The target is a transcriptional regulator from Marinobacter.

Target sequence: MKVNISSVKEAGMLVRAVRKSERVRMDDLAGAAGVGYVFVSDAERGKETIQFGRFLRLLDELGIRMEFDVPESAMPIYRKLQEKGRKAAAIEEKGPASRSGI

Starting nanobody (both chains are numbered sequentially): QVQLQESGGGLVQPGGSLRLSCTASESNIIVFVMGWYRQISGKERELVARIRMRLPGIDYSDSVKGRFTITRDNTKNTVYLQMNSLKRGDTAVYYCNARLRTSSGNEDIWGQGTQVTVSS

The predicted pose of the binder on its target:
């Protein structure tokens, strides 16, 4: 089911609702996500300054999918940035082995 | 690149049973959630069953509750869907889905789909 959210507080309430619906303990979620118990508590209460990367770990562990409704005109630029990132990763993999072996 | 290996499916009579399996066949990945969605002809893809791989939690759609059972084998990154008491309305393409992390980041991976046909 998809739910529109417009605040950190609403996002936190959804995380708490999903966790409780499956009877997942806060400390088990924290352990699985590699974060502290206090971080989980703060996220569920809607603390405005939570670290976003860690928040995304909570979503992953709980199986919450996040979607962005974005202007279509942004997509060509986004795809170019993705391509640049793939090429950078490919170059990084070749560096040491390329230099030493051949 | 992570791929999902799906098996099972086929033709069965009403009241019959089938078992689907799905494996995430890549090393050095973390799998968070796996399960099945289905697409009935002319309709949108819908959840059938979903299981958390690292935490407790199983979600079933109301239409399959009590008839379908999802299980996991974390040593193989594999999930199984036992489908009992099949009905004609269960006829659909069943897609495995996995939410996981690789060295490239988080991914939402879909299988190619497995046909299930319930017909007398």

All structures and binding effects here are computed, not measured, and may be mistaken.

The first round combines F32R in CDR1 with G57R and D59Y in CDR2, giving a poorer predicted binder than the starting design, which remains the reference. In that reference, F32 packs against the target's D60 and E61, while G57 and D59 lie near its E22. Adding arginines and removing an aspartate might seem to suit these acidic neighbours, but the variant has no reliable pose, and no single mutation can be blamed.

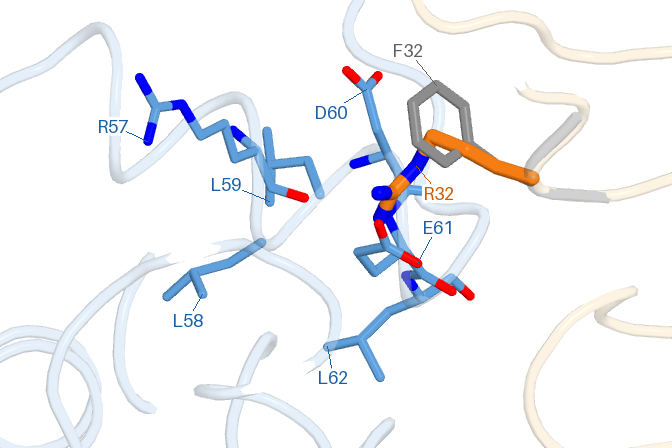
F32R is shown near target residues R57 to L62, with the old side chain gray, the new one orange and the target's residues blue. In every panel, a dashed line is a polar contact in that particular model; the text goes by what most predictions agree on, which may be fewer bonds.

F32W alone also makes a poorer predicted binder. Tryptophan keeps the aromatic character of F32 but adds bulk, which may fit badly against the target's D60 and E61 in this arrangement. Its placement is uncertain.

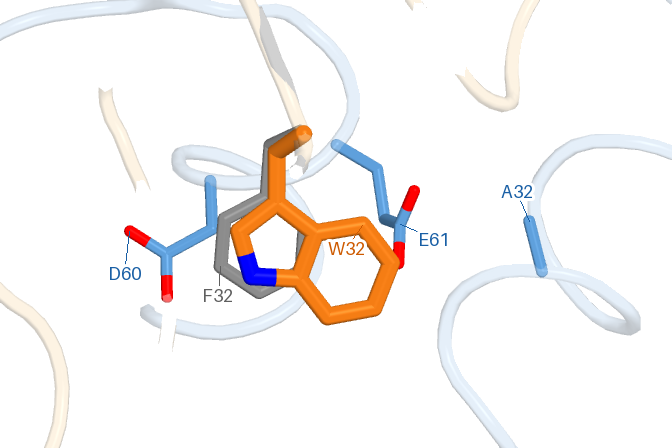
F32W is shown with the target's A32, D60 and E61.

Next comes V33A in CDR1, and the result is a poorer predicted binder. V33 only grazes the target's D60 and G63, and the alanine variant cannot be placed with confidence. Such light contacts do not explain the loss.

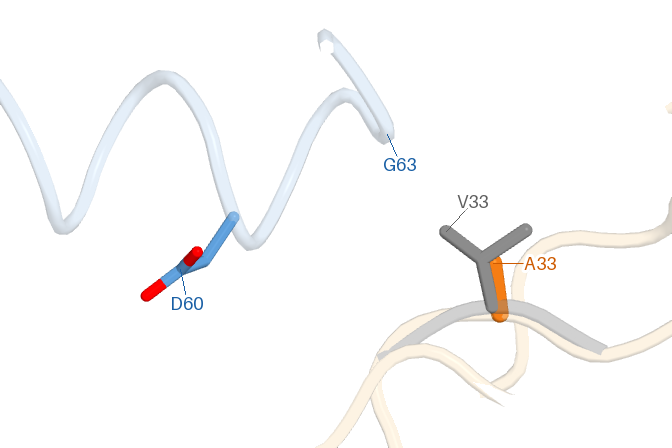
V33A is shown with the target's D60 and G63.

With V33D, the nanobody is a better predicted binder and becomes the reference. D33 makes no steady contact with the target, so the benefit is probably indirect. The binder's D59 no longer sits close to the like-charged target residue E22, and R99 in CDR3 trades its salt bridge with the target's D60 for a hydrogen bond to that residue's backbone.

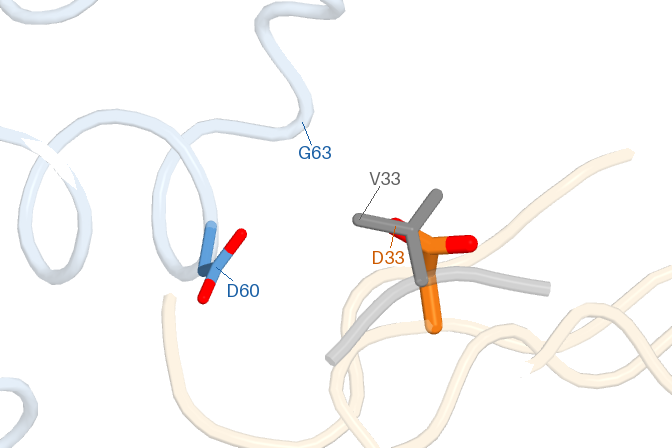
V33D is shown with the target's D60 and G63.

D59Y, added to this new reference, yields a much poorer predicted binder. D59 has no steady target contact at this point, and the tyrosine variant settles into no dependable pose, so the contacts leave the result unexplained.

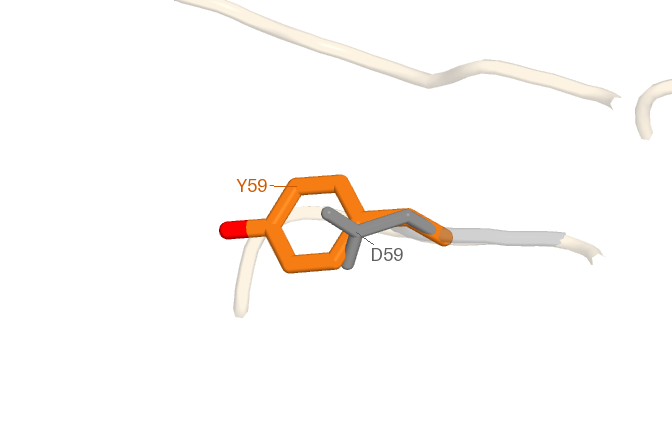
D59Y is shown with no target residue close enough to draw.

The next round joins R52K and L55W in CDR2 with N106K in CDR3, and is a much poorer predicted binder. In the reference, R52 packs on the target's L62 and hydrogen bonds to its backbone. L55 nestles among the target's V24, D28, L29, A32 and E61, and N106 hydrogen bonds to its D60. Lysine lacks arginine's broad hydrogen-bonding group, and tryptophan could crowd the leucine's site, but with three mutations and no trustworthy pose these remain guesses.

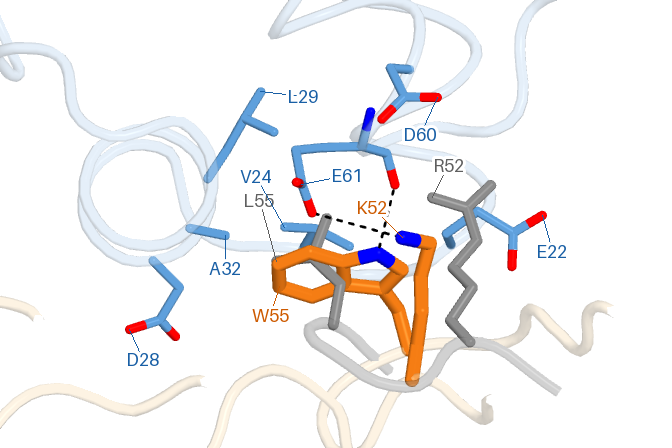
L55W and R52K are shown with the target's E22, V24, D28, L29, A32, D60 and E61.

F32W returns, now alongside D33, and gives a much poorer predicted binder. F32 still rests on the target's D60 and E61 in the reference, and enlarging the ring again leaves the pose unresolved.

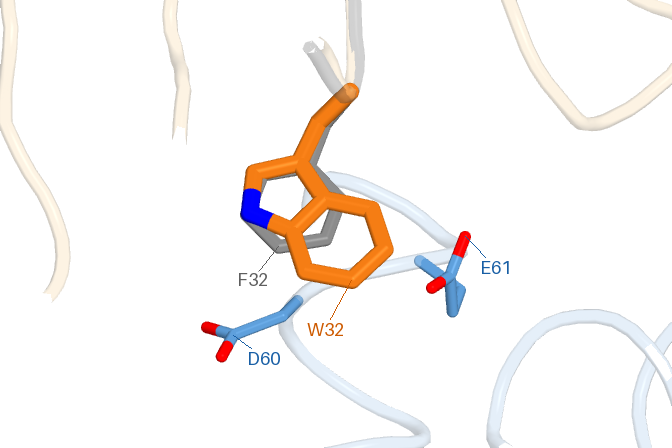
F32W is shown with the target's D60 and E61.

Combining F32W, D59Y and the CDR3 mutation R99F produces a better predicted binder, and all three enter the reference. The pose shifts. W32 packs on the target's G63, where the absence of a side chain may leave room for a large ring, and Y59 brushes the target's S21, E22 and R23. F99 lightly touches G63, giving up the arginine's hydrogen bond to the target's D60 but also its like-charge approach to the target's R65. The binder's R50 and D33 now pack on E22, despite D33's matching charge, while its R54 loses its contacts with the target's A32 and E61.

F32W and D59Y each lowered predicted binding on this same background, so their effects depend on the company they keep. R99F is not tested alone and cannot be given the credit.

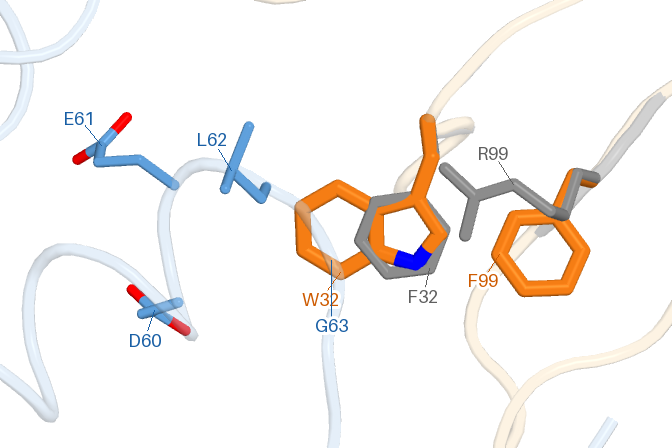
F32W and R99F are shown with the target's D60, E61, L62 and G63, the old binder laid onto the new pose.

I58P in CDR2 makes a much poorer predicted binder. The backbone of I58 hydrogen bonds to the backbone of the target's E22. Proline has no amide hydrogen and restricts the chain's shape, either of which could disrupt that pairing, though no clear pose emerges to confirm it.

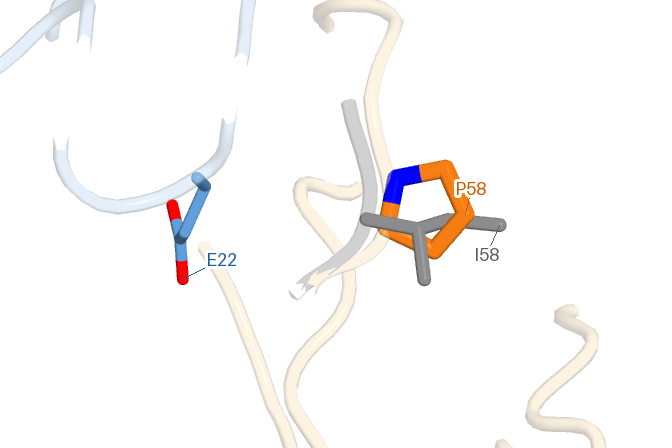
I58P is shown with the target's E22.

Together, W32P, P56S and Y59F give a much poorer predicted binder. They remove the large ring that lies on the target's G63, the CDR2 proline that packs on its D28, and the tyrosine hydroxyl near its S21 to R23. Moving a proline out of one loop and into another could reshape both, but the pose is uncertain and the effects cannot be separated.

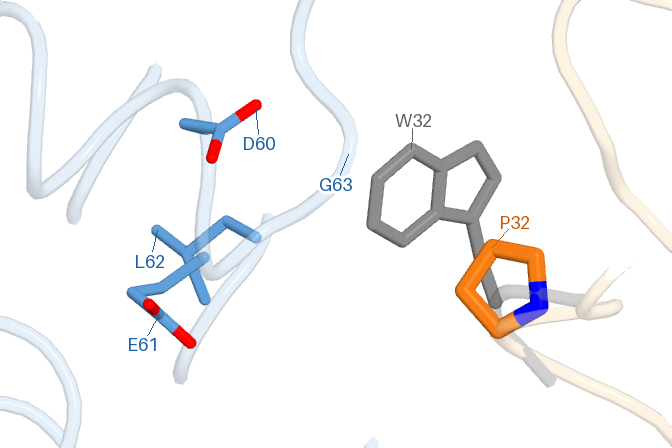
W32P is shown with the target's D60, E61, L62 and G63.

A round of three CDR2 mutations, R50K, G57S and Y59L, is likewise a much poorer predicted binder. In the reference, R50 forms a salt bridge with the target's E22, and G57 and Y59 skim the stretch from S21 to V24. Lysine keeps the charge but changes its reach, and serine adds a side chain where there was none. Without a reliable pose, any of the three could be responsible.

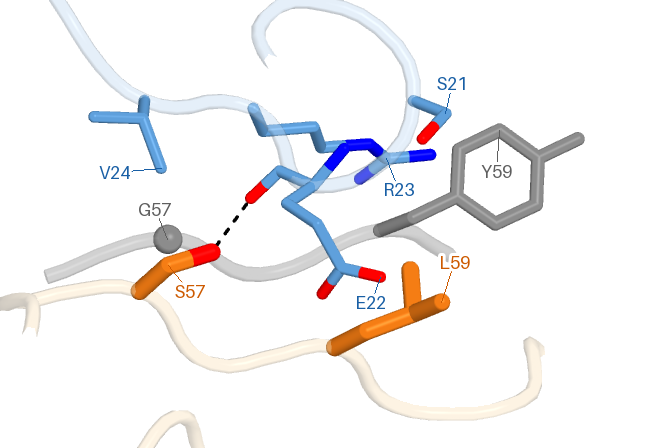
G57S and Y59L are shown with the target's S21, E22, R23 and V24.

D33E lengthens the side chain by one carbon and results in a much poorer predicted binder. D33 already packs against the target's E22, so glutamate may press two negative charges closer together, although its position is not resolved.

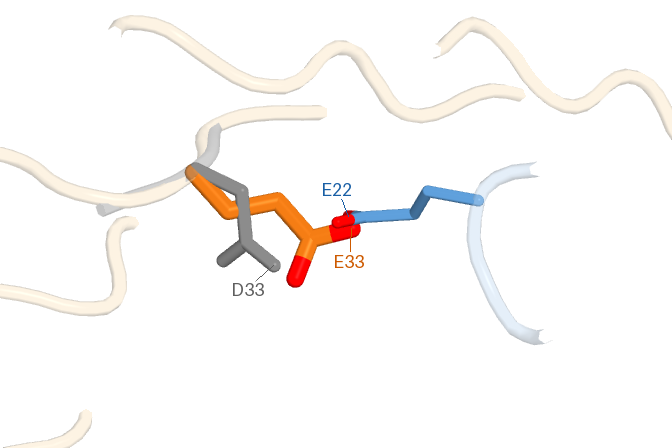
D33E is shown with the target's E22.

With R52M, L55I and F99N, the nanobody is a much poorer predicted binder. In the reference, R52 forms a salt bridge with the target's E22 and a hydrogen bond to the backbone of its L62, and methionine can replace neither. L55 packs on the target's V24 and L29, and F99 grazes its G63. Losing the arginine is a plausible cause, but it is not isolated, and the variant lacks a convincing pose.

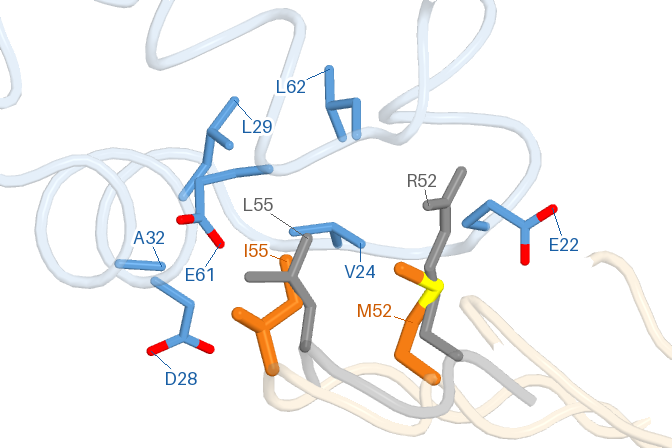
R52M and L55I are shown with the target's E22, V24, D28, L29, A32, E61 and L62.

P56Q on its own gives a poorer predicted binder. The proline's packing on the target's D28 is lost, and glutamine just reaches E22 as the pose shifts. The binder's W32 moves from the target's G63 to E61, D33 leaves E22, and R54 regains contact with the target's A32 and E61. Proline's rigidity may help hold CDR2 in the reference arrangement.

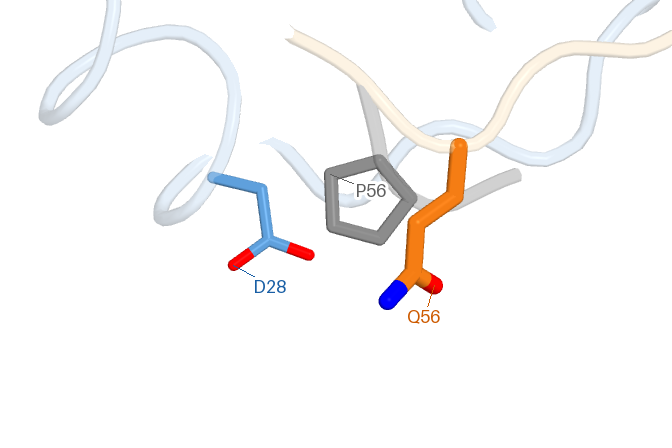
P56Q is shown with the target's D28.

I58Y is a better predicted binder and is carried forward. Tyrosine keeps the backbone hydrogen bond to the target's E22, and the neighbouring Y59 now packs on E22 as well. No new target contact appears for the Y58 ring, so it may help by adjusting how this stretch of CDR2 sits.

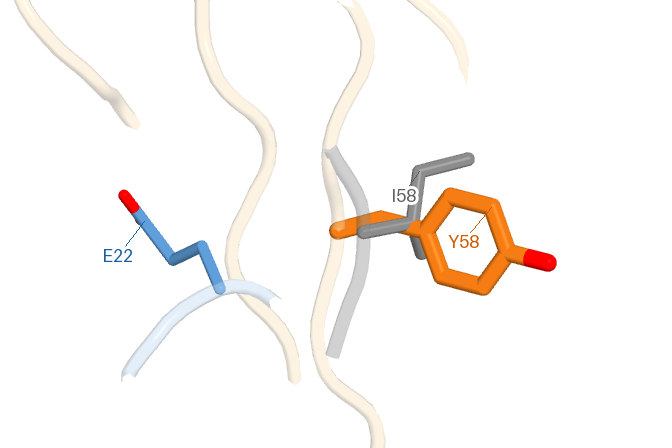
I58Y is shown with the target's E22.

W32F restores the original phenylalanine and makes a much poorer predicted binder. W32 packs on the target's D60 and G63, whereas F32 returns to D60 and E61 in a shifted pose. The binder's D33 and R50 stop packing on the target's E22, and R50 approaches the like-charged target residue R65. R54 recovers contacts with the target's A32 and E61, evidently without making up the loss. Tryptophan, unfavourable as a lone mutation earlier, seems to support the arrangement the design now has.

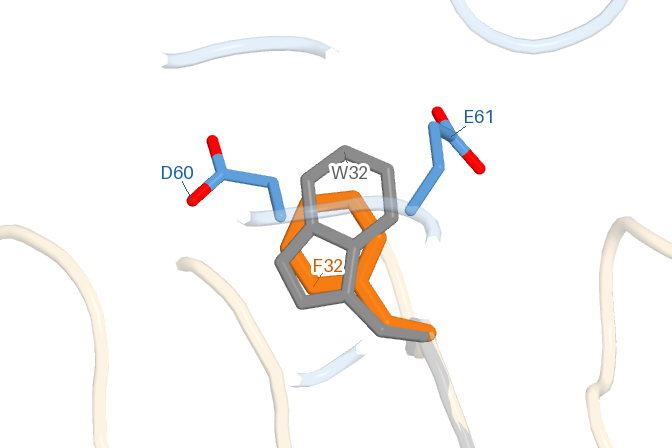
W32F is shown with the target's D60 and E61, the old binder laid onto the new pose.

The best design is the reference from the I58Y round, carrying F32W, V33D, I58Y, D59Y and R99F. It is a much better predicted binder than the start, although its modelled interface is only moderately certain.

Final sequence: QVQLQESGGGLVQPGGSLRLSCTASESNIIVWDMGWYRQISGKERELVARIRMRLPGYYYSDSVKGRFTITRDNTKNTVYLQMNSLKRGDTAVYYCNAFLRTSSGNEDIWGQGTQVTVSS

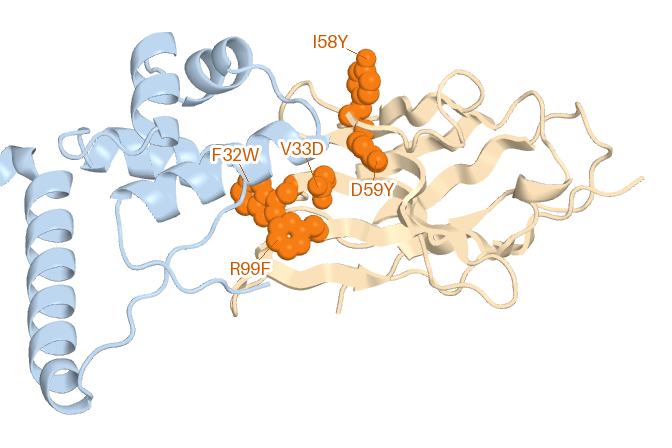
The final complex is shown with the target pale blue, the binder pale orange and the side chains that differ from the start as orange spheres.

The predictions favor a binder that surrounds the target's E22. Arginines at binder positions 50 and 52 supply salt bridges, with R52 also reaching the target's V24 and L62, though replacements for either were tried only in combination. Position 58 needs a backbone able to pair with E22, and tyrosine does best among the residues tried there. Y59 packs on E22 too, and the short D33 is preferred to glutamate beside it.

Elsewhere, the predictions favor proline at binder position 56 against the target's D28, and tryptophan at 32 against its D60 and G63, in the company of Y59 and F99. In CDR3, the backbone of S104 hydrogen bonds to the target's R65, and N106 to the backbone of its G63. The changes to avoid are proline at 58, glutamine at 56, glutamate at 33, and introducing W32 or Y59 alone into the earlier pose.